The surface this antibody Fv covers on its target, aspartyl-tRNA synthetase from Paracoccaceae (possibly a single domain), spans strands, loops and a short helical stretch. All structures here are computed, and every verdict on binding is a prediction rather than a measurement.

Target: MPRYVSLKGKEGNARRGPGLTHRIDWVFVRAGMPLRITGEYEHWRRIEDAEGAGGWVHFALLSGVRSAQVVVDLAEFHDRPEDDSVVSFKAEKDVIGWIQECAPDWCRLSIDGEKGWVRKTALWGVDPGEIVE

Starting design: VH: DVQLQESGPSLVKPSQTLSLTCSVTGDSITNDDYSWIRKFPGNRLEYMGFVTFSGRPYYNPSLKSRISITRDTSKNQYYLDLNSVTTEDTATYYCANVKDFYWGQGTLVTVSA VL: DIVLTQSPATLSVTPGNSVSLSCRASQSVEKFFHWYQQKSHESPRLLIKYATERASGIPSRFSGSGSGTDFTLSINSVETEDFGMYFCQQFASSPFTFGGGTKLEIK

Here is the predicted structure of the unmutated complex.
Amino acid sequence: MPRYVSLKGKEGNARRGPGLTHRIDWVFVRAGMPLRITGEYEHWRRIEDAEGAGGWVHFALLSGVRSAQVVVDLAEFHDRPEDDSVVSFKAEKDVIGWIQECAPDWCRLSIDGEKGWVRKTALWGVDPGEIVE
Amino acid sequence: DVQLQESGPSLVKPSQTLSLTCSVTGDSITNDDYSWIRKFPGNRLEYMGFVTFSGRPYYNPSLKSRISITRDTSKNQYYLDLNSVTTEDTATYYCANVKDFYWGQGTLVTVSA
Amino acid sequence: DIVLTQSPATLSVTPGNSVSLSCRASQSVEKFFHWYQQKSHESPRLLIKYATERASGIPSRFSGSGSGTDFTLSINSVETEDFGMYFCQQFASSPFTFGGGTKLEIK
Repeated sequence: MPRYVSLKGKEGNARRGPGLTHRIDWVFVRAGMPLRITGEYEHWRRIEDAEGAGGWVHFALLSGVRSAQVVVDLAEFHDRPEDDSVVSFKAEKDVIGWIQECAPDWCRLSIDGEKGWVRKTALWGVDPGEIVE
Repeated sequence: DVQLQESGPSLVKPSQTLSLTCSVTGDSITNDDYSWIRKFPGNRLEYMGFVTFSGRPYYNPSLKSRISITRDTSKNQYYLDLNSVTTEDTATYYCANVKDFYWGQGTLVTVSA
Repeated sequence: DIVLTQSPATLSVTPGNSVSLSCRASQSVEKFFHWYQQKSHESPRLLIKYATERASGIPSRFSGSGSGTDFTLSINSVETEDFGMYFCQQFASSPFTFGGGTKLEIK
């Protein structure tokens, strides 16, 4: 069941239950933030963020385009998926990048147009070993 | 972009099952919800139901237990079965994805003796 | 079910003039709402998505407004290719429903 998606647009309401009549518990406000689907009912999806906050959102608020969020204080992004390769840039915790591809232990992200390889241990939004092409 | 194409018989006899196939190209059917919609003579549109990205169907209550929507992810196709049809089921049938509402060309199905 | 009521049922207009088409929902659909154009023997064509956003390839003379229950499709300076049927649709709650349509015809 679990599947990573991203928030489409600038914000999205997360509700107690799957419907417009259910109380809004959260408003997600970071465009492109990664979310994990943990349930479904009709066109409603139960999602959670990197901190475990969640609720039901309308499927139209979600994109299948994959993103990941930096979860370490400072992540180093390399020109190759190797620890001893050149560090091209760095990103602080909570920065969101668009997944270009993932190997078993590394993902290549695009952050503000700059691309680089980073260890999956620095990310939330992708599973260990998951290949993303 | 997603492209959808309906296929199946254009004529069905009353009391039989109407069976249609939607062939989807340009994306996997596991990436969206996919629906069946029909347009009656006189321009009334009815949303029949959909199958979710995980394969779970949801149906318009007006069709109750007559409708079945299934899929085959290996063929990237999903299907409509409508049981016990009458002449009132004569309509143009469309398949469509839910997220972006790309529609197929539609196929006219006539229910007649 | 959420009922969408379109008005008028038929709208006659001289090319070059502007028109507005109305769709009212029986309960709030927020912005989970689309406008379609359908010409004879064609599938519906998405015009306005999420109440206000023009779909790809749609001329700027088409615009949508509204949120919640009251929605308007505006066509500035109607052109001859604009004649046909216009439908509204909600996708906020199952079953998704359509309006009864407005026929735009030459005066």

Heavy and light chain residues carry H: and L:, target residues have no prefix, and each chain is numbered sequentially.

Is H:p.Phe50Met/H:p.Thr52Val/H:p.Lys99Arg predicted to bind less well than the starting design? H:Phe50 rests against Glu42 and His43, H:Thr52 hydrogen-bonds to Glu40, and H:Lys99 has no stable partner. Yes, weaker binding is predicted. Methionine keeps only Glu42, valine lacks the hydroxyl for Glu40, and arginine adds only glancing contact, so the losses probably dominate.

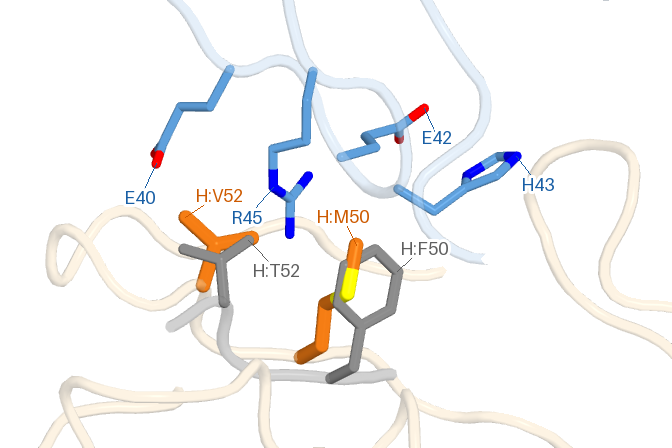
H:p.Thr52Val/H:p.Phe50Met beside Glu40, Glu42, His43 and Arg45, with old side chains gray, new ones orange and target residues blue. In every panel, a dashed line is a polar contact in that particular model; only those that persist from model to model count as bonds in the text.

Does H:p.Asp33Leu/L:p.Glu30Leu/L:p.Phe91Leu leave binding better or worse than in the starting design? The acids pair with Arg45 and Arg15 respectively, and L:Phe91 lies against His58. Much worse, by prediction. No reliable pose emerges, plausibly because leucine can replace neither salt bridge.

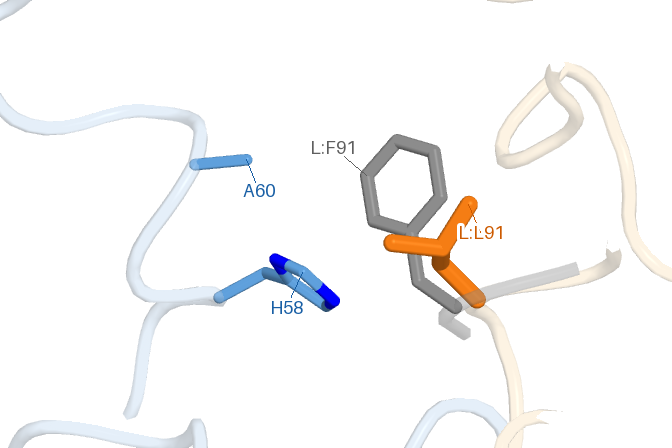
L:p.Phe91Leu near His58 and Ala60, overlaid on the earlier pose.

Would H:p.Ser54Thr/L:p.Phe32Met/L:p.Ala92Val hurt binding? H:Ser54 hydrogen-bonds to Glu40, L:Phe32 covers Leu20, His58, Ala60 and Leu61, and L:Ala92 grazes Leu20, Trp44 and His58. Yes, it is predicted to hurt badly. Valine engages Leu20 and His58, but threonine loses Glu40 and methionine holds only His58. A flexible chain may cover this patch less well than a broad ring.

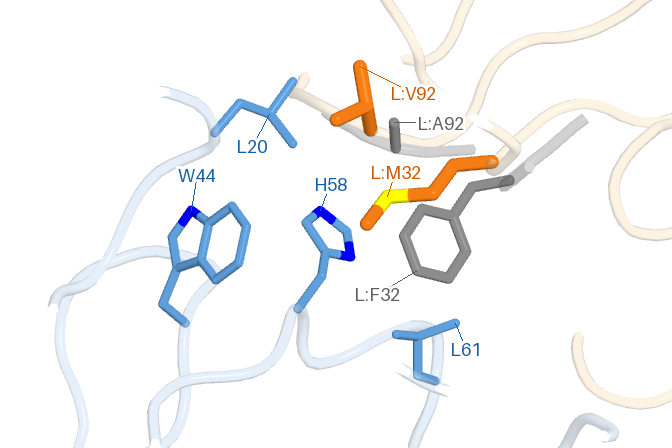
L:p.Phe32Met/L:p.Ala92Val with Leu20, Trp44, His58 and Leu61, the old binder overlaid on the new pose.

Is binding gained or reduced with L:p.Phe32Val/L:p.Tyr50Asp? Besides L:Phe32, this replaces a tyrosine that touches Ala60 and hydrogen-bonds to Lys8. Sharply reduced, in the model, with no dependable pose. Removing both rings probably leaves the area around Ala60 uncovered.

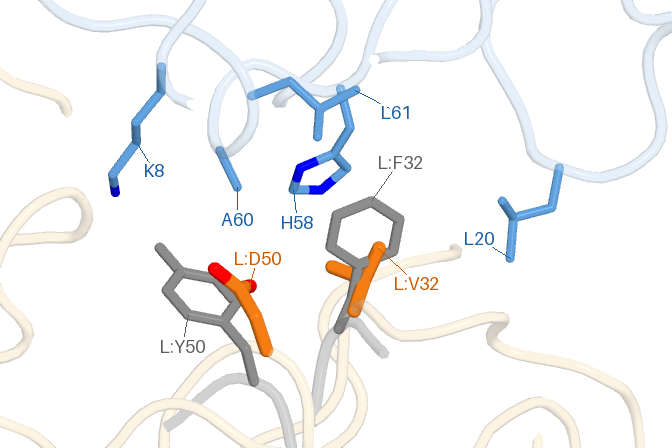
L:p.Phe32Val/L:p.Tyr50Asp with Lys8, Leu20, His58, Ala60 and Leu61.

Is H:p.Asp33Ala/H:p.Lys99His/L:p.Ser28Gly expected to bind less well? H:Asp33 pairs with Arg45, H:Lys99 is unengaged, and L:Ser28 brushes Leu20. Yes, far weaker binding is expected. Histidine reaches Lys8, Phe59, Ala60 and Leu62, and alanine meets Phe59. These gains apparently cannot offset losing the salt bridge and the hold of H:Thr52 and H:Phe50 on Glu40 and Glu42.

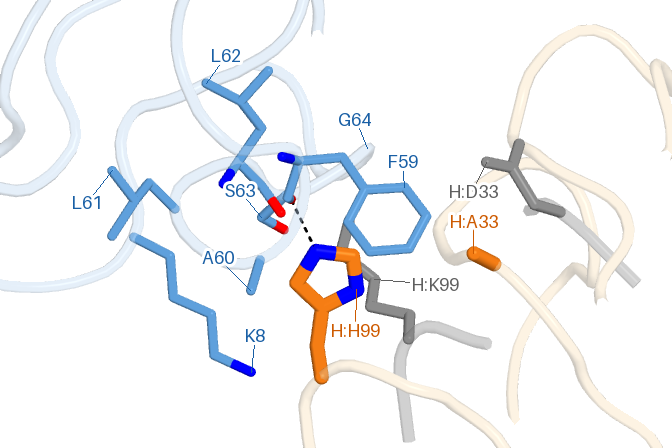
H:p.Lys99His/H:p.Asp33Ala with Lys8 and the stretch from Phe59 to Gly64.

Is binding better or worse after H:p.Asn31Trp/H:p.Tyr58Arg? H:Asn31 hydrogen-bonds to Arg3, while H:Tyr58 lies along Tyr41 and Glu42 and bonds to the latter's backbone. Worse, the prediction says. Tryptophan merely skims Arg3, and arginine touches Glu42 without forming a salt bridge. The lost hydrogen bonds may explain the decline.

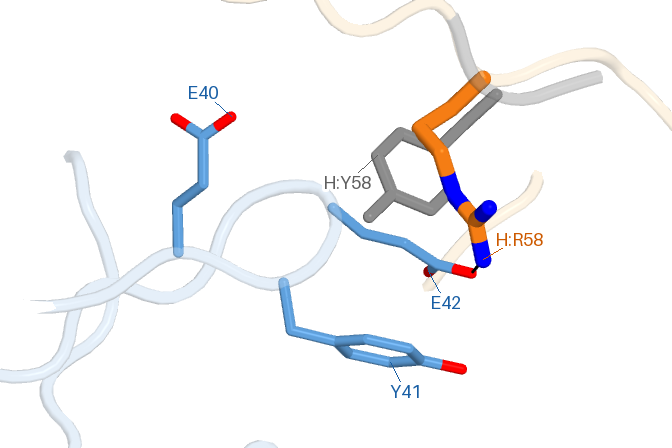
H:p.Tyr58Arg beside Glu40, Tyr41 and Glu42.

Would H:p.Phe50Val/H:p.Tyr58Arg, replacing both rings that meet Glu42, hurt? Yes, the predicted loss is large. Valine retains only His43 and arginine only Glu42, suggesting that this loop prefers broad, flat partners.

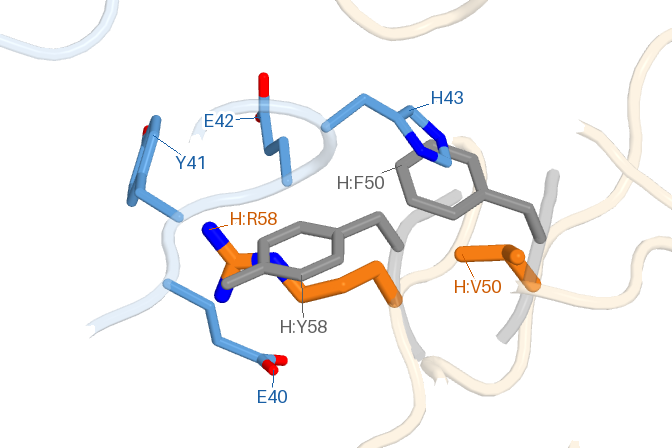
H:p.Tyr58Arg/H:p.Phe50Val with Glu40, Tyr41, Glu42 and His43.

Is binding gained or reduced with H:p.Asp32Leu/H:p.Phe50His/L:p.Val29Ala? H:Asp32 has no lasting contact, H:Phe50 meets Glu42 and His43, and L:Val29 grazes Leu20. Reduced, as modelled. Leucine and alanine find no partner, and histidine only brushes Glu42, so a smaller, polar ring seems a poor substitute.

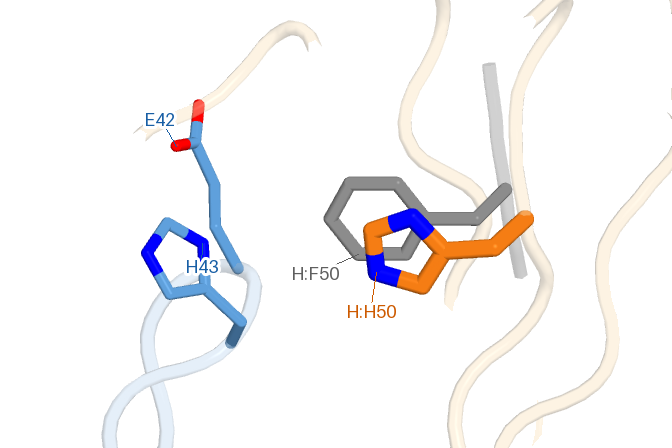
H:p.Phe50His beside Glu42 and His43.

Is weaker binding predicted for H:p.Arg56Lys/H:p.Phe101Gly? H:Arg56 skims Glu40, and H:Phe101 has no steady hold on the target. No, better binding is predicted, and this variant becomes the best design so far. Neither new residue adds a contact, but H:Lys99 now meets Ala60, H:Asp100 forms a salt bridge with Lys8, and L:Tyr50 switches its hydrogen bond from Lys8 to the Ala60 backbone. Glycine may let the third heavy-chain binding loop settle differently, though neither change is tested alone.

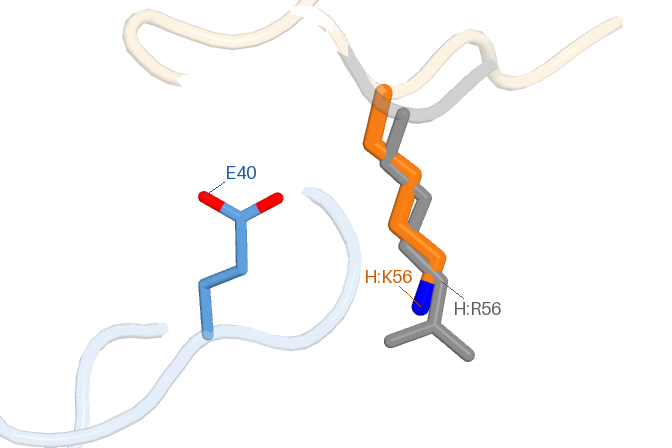
H:p.Arg56Lys beside Glu40.

Does H:p.Thr30Tyr/H:p.Thr52Asn/H:p.Tyr58Asn leave binding better or worse than in this new best? The old residues hydrogen-bond to Arg3, Glu40 and the Glu42 backbone, respectively. Neither; predicted binding is about equal, so the changes are not kept. H:Tyr30 engages Arg3 more fully and H:Asn52 preserves the Glu40 bond, perhaps offsetting the faint contact of H:Asn58 with Glu42.

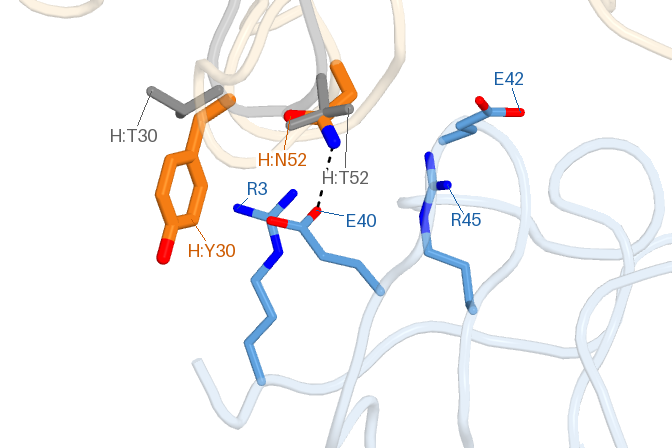
H:p.Thr52Asn/H:p.Thr30Tyr with Arg3, Glu40, Glu42 and Arg45.

Would L:p.Phe91Ser/L:p.Phe96Asn hurt? L:Phe91 now sits on Ala60, its backbone bonded to His58, and L:Phe96 contacts His43 and Phe59. Yes, it should hurt greatly, by prediction. The backbone bond survives, but most of the packing goes, as does the Lys8 salt bridge. Small polar side chains probably leave this nonpolar surface poorly covered.

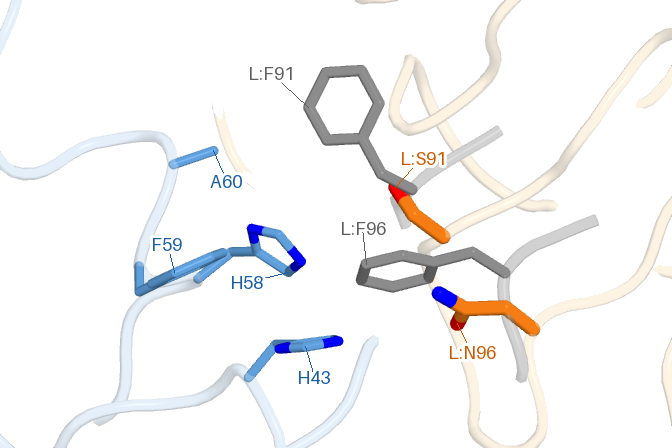
L:p.Phe91Ser/L:p.Phe96Asn with His43, His58, Phe59 and Ala60.

Is binding gained or reduced with H:p.Thr30Gln/H:p.Tyr58Arg/H:p.Lys99Met? H:Thr30 bonds to Arg3 through its backbone, H:Tyr58 holds Glu42, and H:Lys99 lies across Phe59 and Ala60 while bonding to the Leu62 backbone. Greatly reduced, in the prediction. Glutamine keeps the Arg3 bond, but arginine barely reaches Glu42. Methionine preserves the packing yet lacks the amine for Leu62, a likely part of the cost.

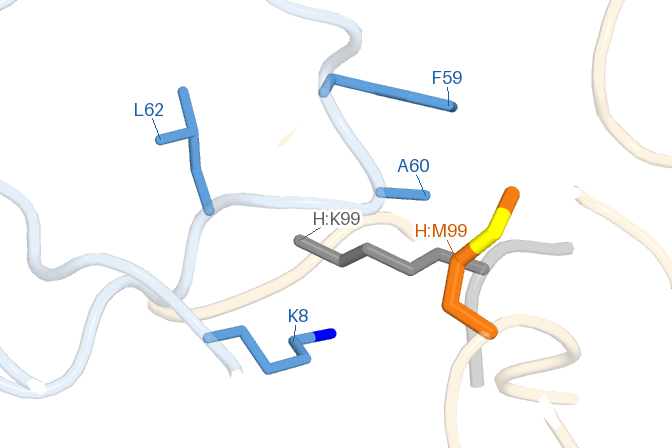
H:p.Lys99Met with Lys8, Phe59, Ala60 and Leu62.

Is weaker binding expected from H:p.Lys99Met/L:p.Phe91Ser, which replaces two residues touching Ala60? Yes, much weaker binding is expected. Methionine keeps only Ala60, serine keeps only the backbone bond to His58, and hydrogen bonds to Arg3 and His43 disappear elsewhere. A looser fit on the helix may unsettle the wider interface.

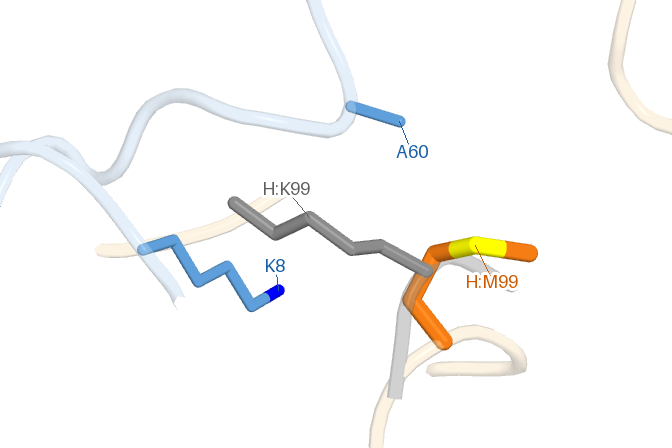
H:p.Lys99Met near Lys8 and Ala60, the old binder overlaid on the new pose.

Is binding better or worse after H:p.Thr30Asp/H:p.Asn31Ser/H:p.Lys99Gly? The first two residues bond to Arg3, and the lysine spans Phe59, Ala60 and Leu62. Far worse, as computed. Serine's backbone bonds to Ser63 and Gly64, but aspartate only grazes Arg3 and Gly64. Glycine gives up all the lysine's contacts, plausibly a major loss.

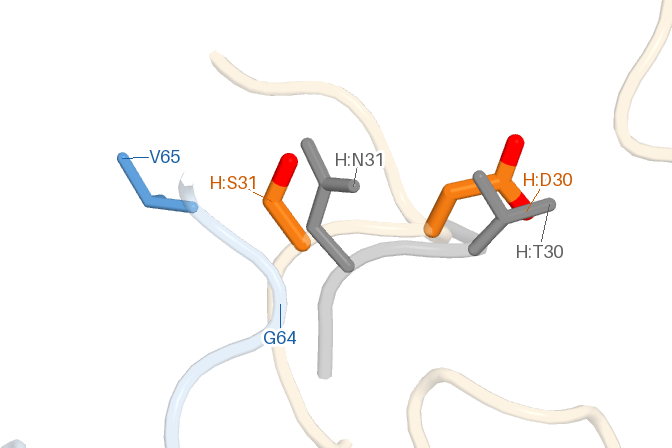
H:p.Asn31Ser/H:p.Thr30Asp near Gly64 and Val65, the old binder overlaid on the new pose.

Would H:p.Phe50Leu/L:p.Tyr50Phe hurt? H:Phe50 meets Glu42 and His43, while L:Tyr50 touches Ala60 and bonds to its backbone. Yes, it is predicted to hurt. Leucine loses touch with the target, and phenylalanine stays on Ala60 without a hydroxyl to bond with. Either loss could be responsible.

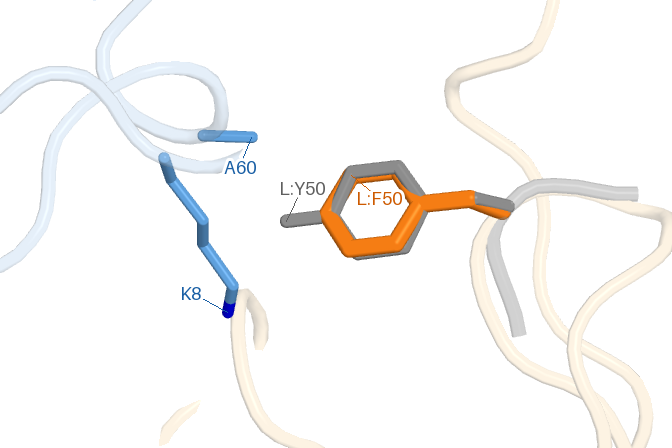
L:p.Tyr50Phe beside Lys8 and Ala60.

Is binding gained or reduced with H:p.Tyr58His/L:p.Phe32Arg? The old rings contact Glu42 and the patch around Leu20 and Leu61, respectively. Severely reduced, in the model, and no trustworthy pose is found. A charged arginine probably suits that largely nonpolar patch poorly.

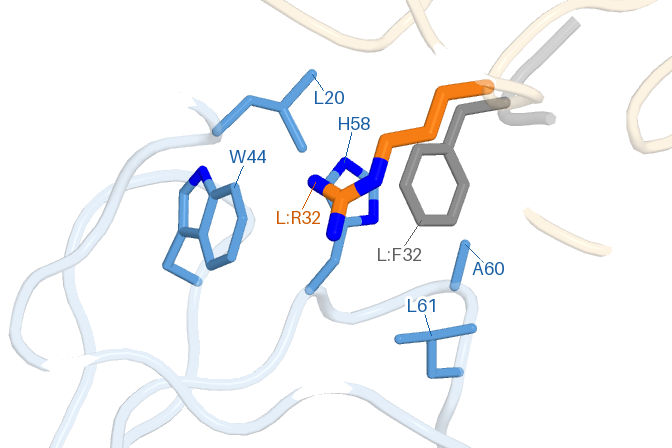
L:p.Phe32Arg with Leu20, Trp44, His58, Ala60 and Leu61, overlaid on the earlier pose.

Is H:p.Asn31His/H:p.Lys56Arg/L:p.Ser28Arg predicted to bind less well than the best design so far? H:Asn31 bonds to Arg3, H:Lys56 skims Glu40, and L:Ser28 brushes Leu20. No, better binding is predicted, and these changes are kept. Histidine rests on Val65 and bonds backbone to backbone with Gly64. The restored H:Arg56 forms a salt bridge with Glu40 despite nearby Arg45, while L:Arg28 only grazes Leu20. H:Phe50 gains Phe59, and H:Phe53 gains Val5 and Ser63. Together these contacts apparently outweigh the lost Arg3 bonds and the salt bridge between H:Asp33 and Arg45.

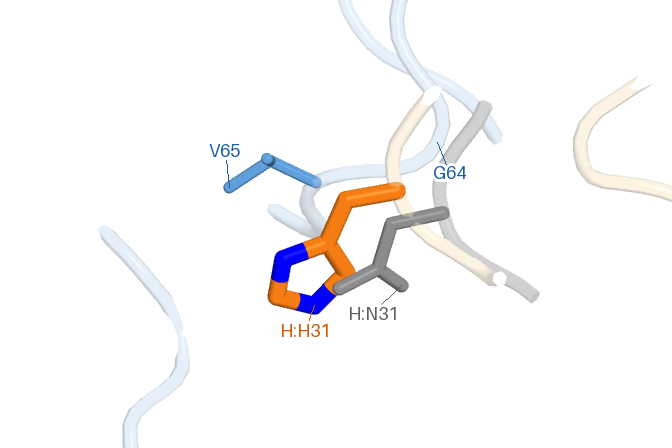
H:p.Asn31His near Gly64 and Val65, the old binder overlaid on the new pose.

This variant is the overall best, with a confidently modelled interface and far better predicted binding than the start. Its net changes are H:p.Asn31His/H:p.Phe101Gly/L:p.Ser28Arg.

Final design: VH: DVQLQESGPSLVKPSQTLSLTCSVTGDSITHDDYSWIRKFPGNRLEYMGFVTFSGRPYYNPSLKSRISITRDTSKNQYYLDLNSVTTEDTATYYCANVKDGYWGQGTLVTVSA VL: DIVLTQSPATLSVTPGNSVSLSCRASQRVEKFFHWYQQKSHESPRLLIKYATERASGIPSRFSGSGSGTDFTLSINSVETEDFGMYFCQQFASSPFTFGGGTKLEIK

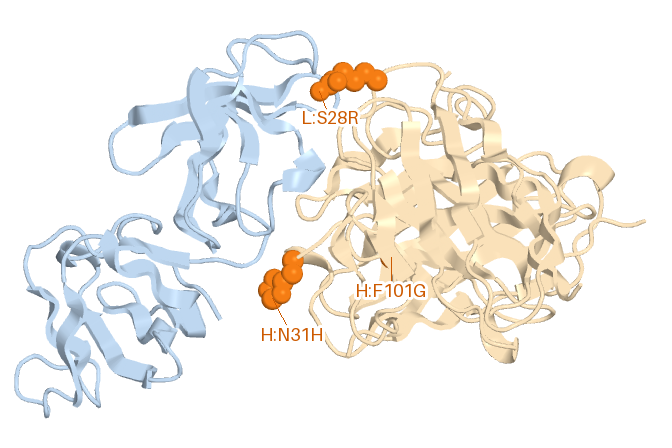
The final complex, target pale blue and binder pale orange, with side chains that differ from the start as orange spheres.

The predictions favor aromatic cover over His43, Leu20 and the stretch from His58 to Leu61, supplied by phenylalanines at H:50, L:32, L:91 and L:96. They also favor side chains that both pack and hydrogen-bond: tyrosine at L:50 for Ala60, lysine at H:99 for Ala60 and Leu62, and tyrosine at H:58 for Glu42, although one variant tolerates asparagine there. Around this core, the best design matches charges, with L:Glu30 against Arg15, H:Asp100 against Lys8 and H:Arg56 against Glu40. Its glycine at H:101 may help indirectly, and its Arg3 contacts give way to ones at Gly64 and Val65.

Because changes always come in groups, individual contributions remain inferences. Still, the predictions argue against shrinking the central rings, making them polar or charged, placing arginine at H:58, or removing the amine at H:99.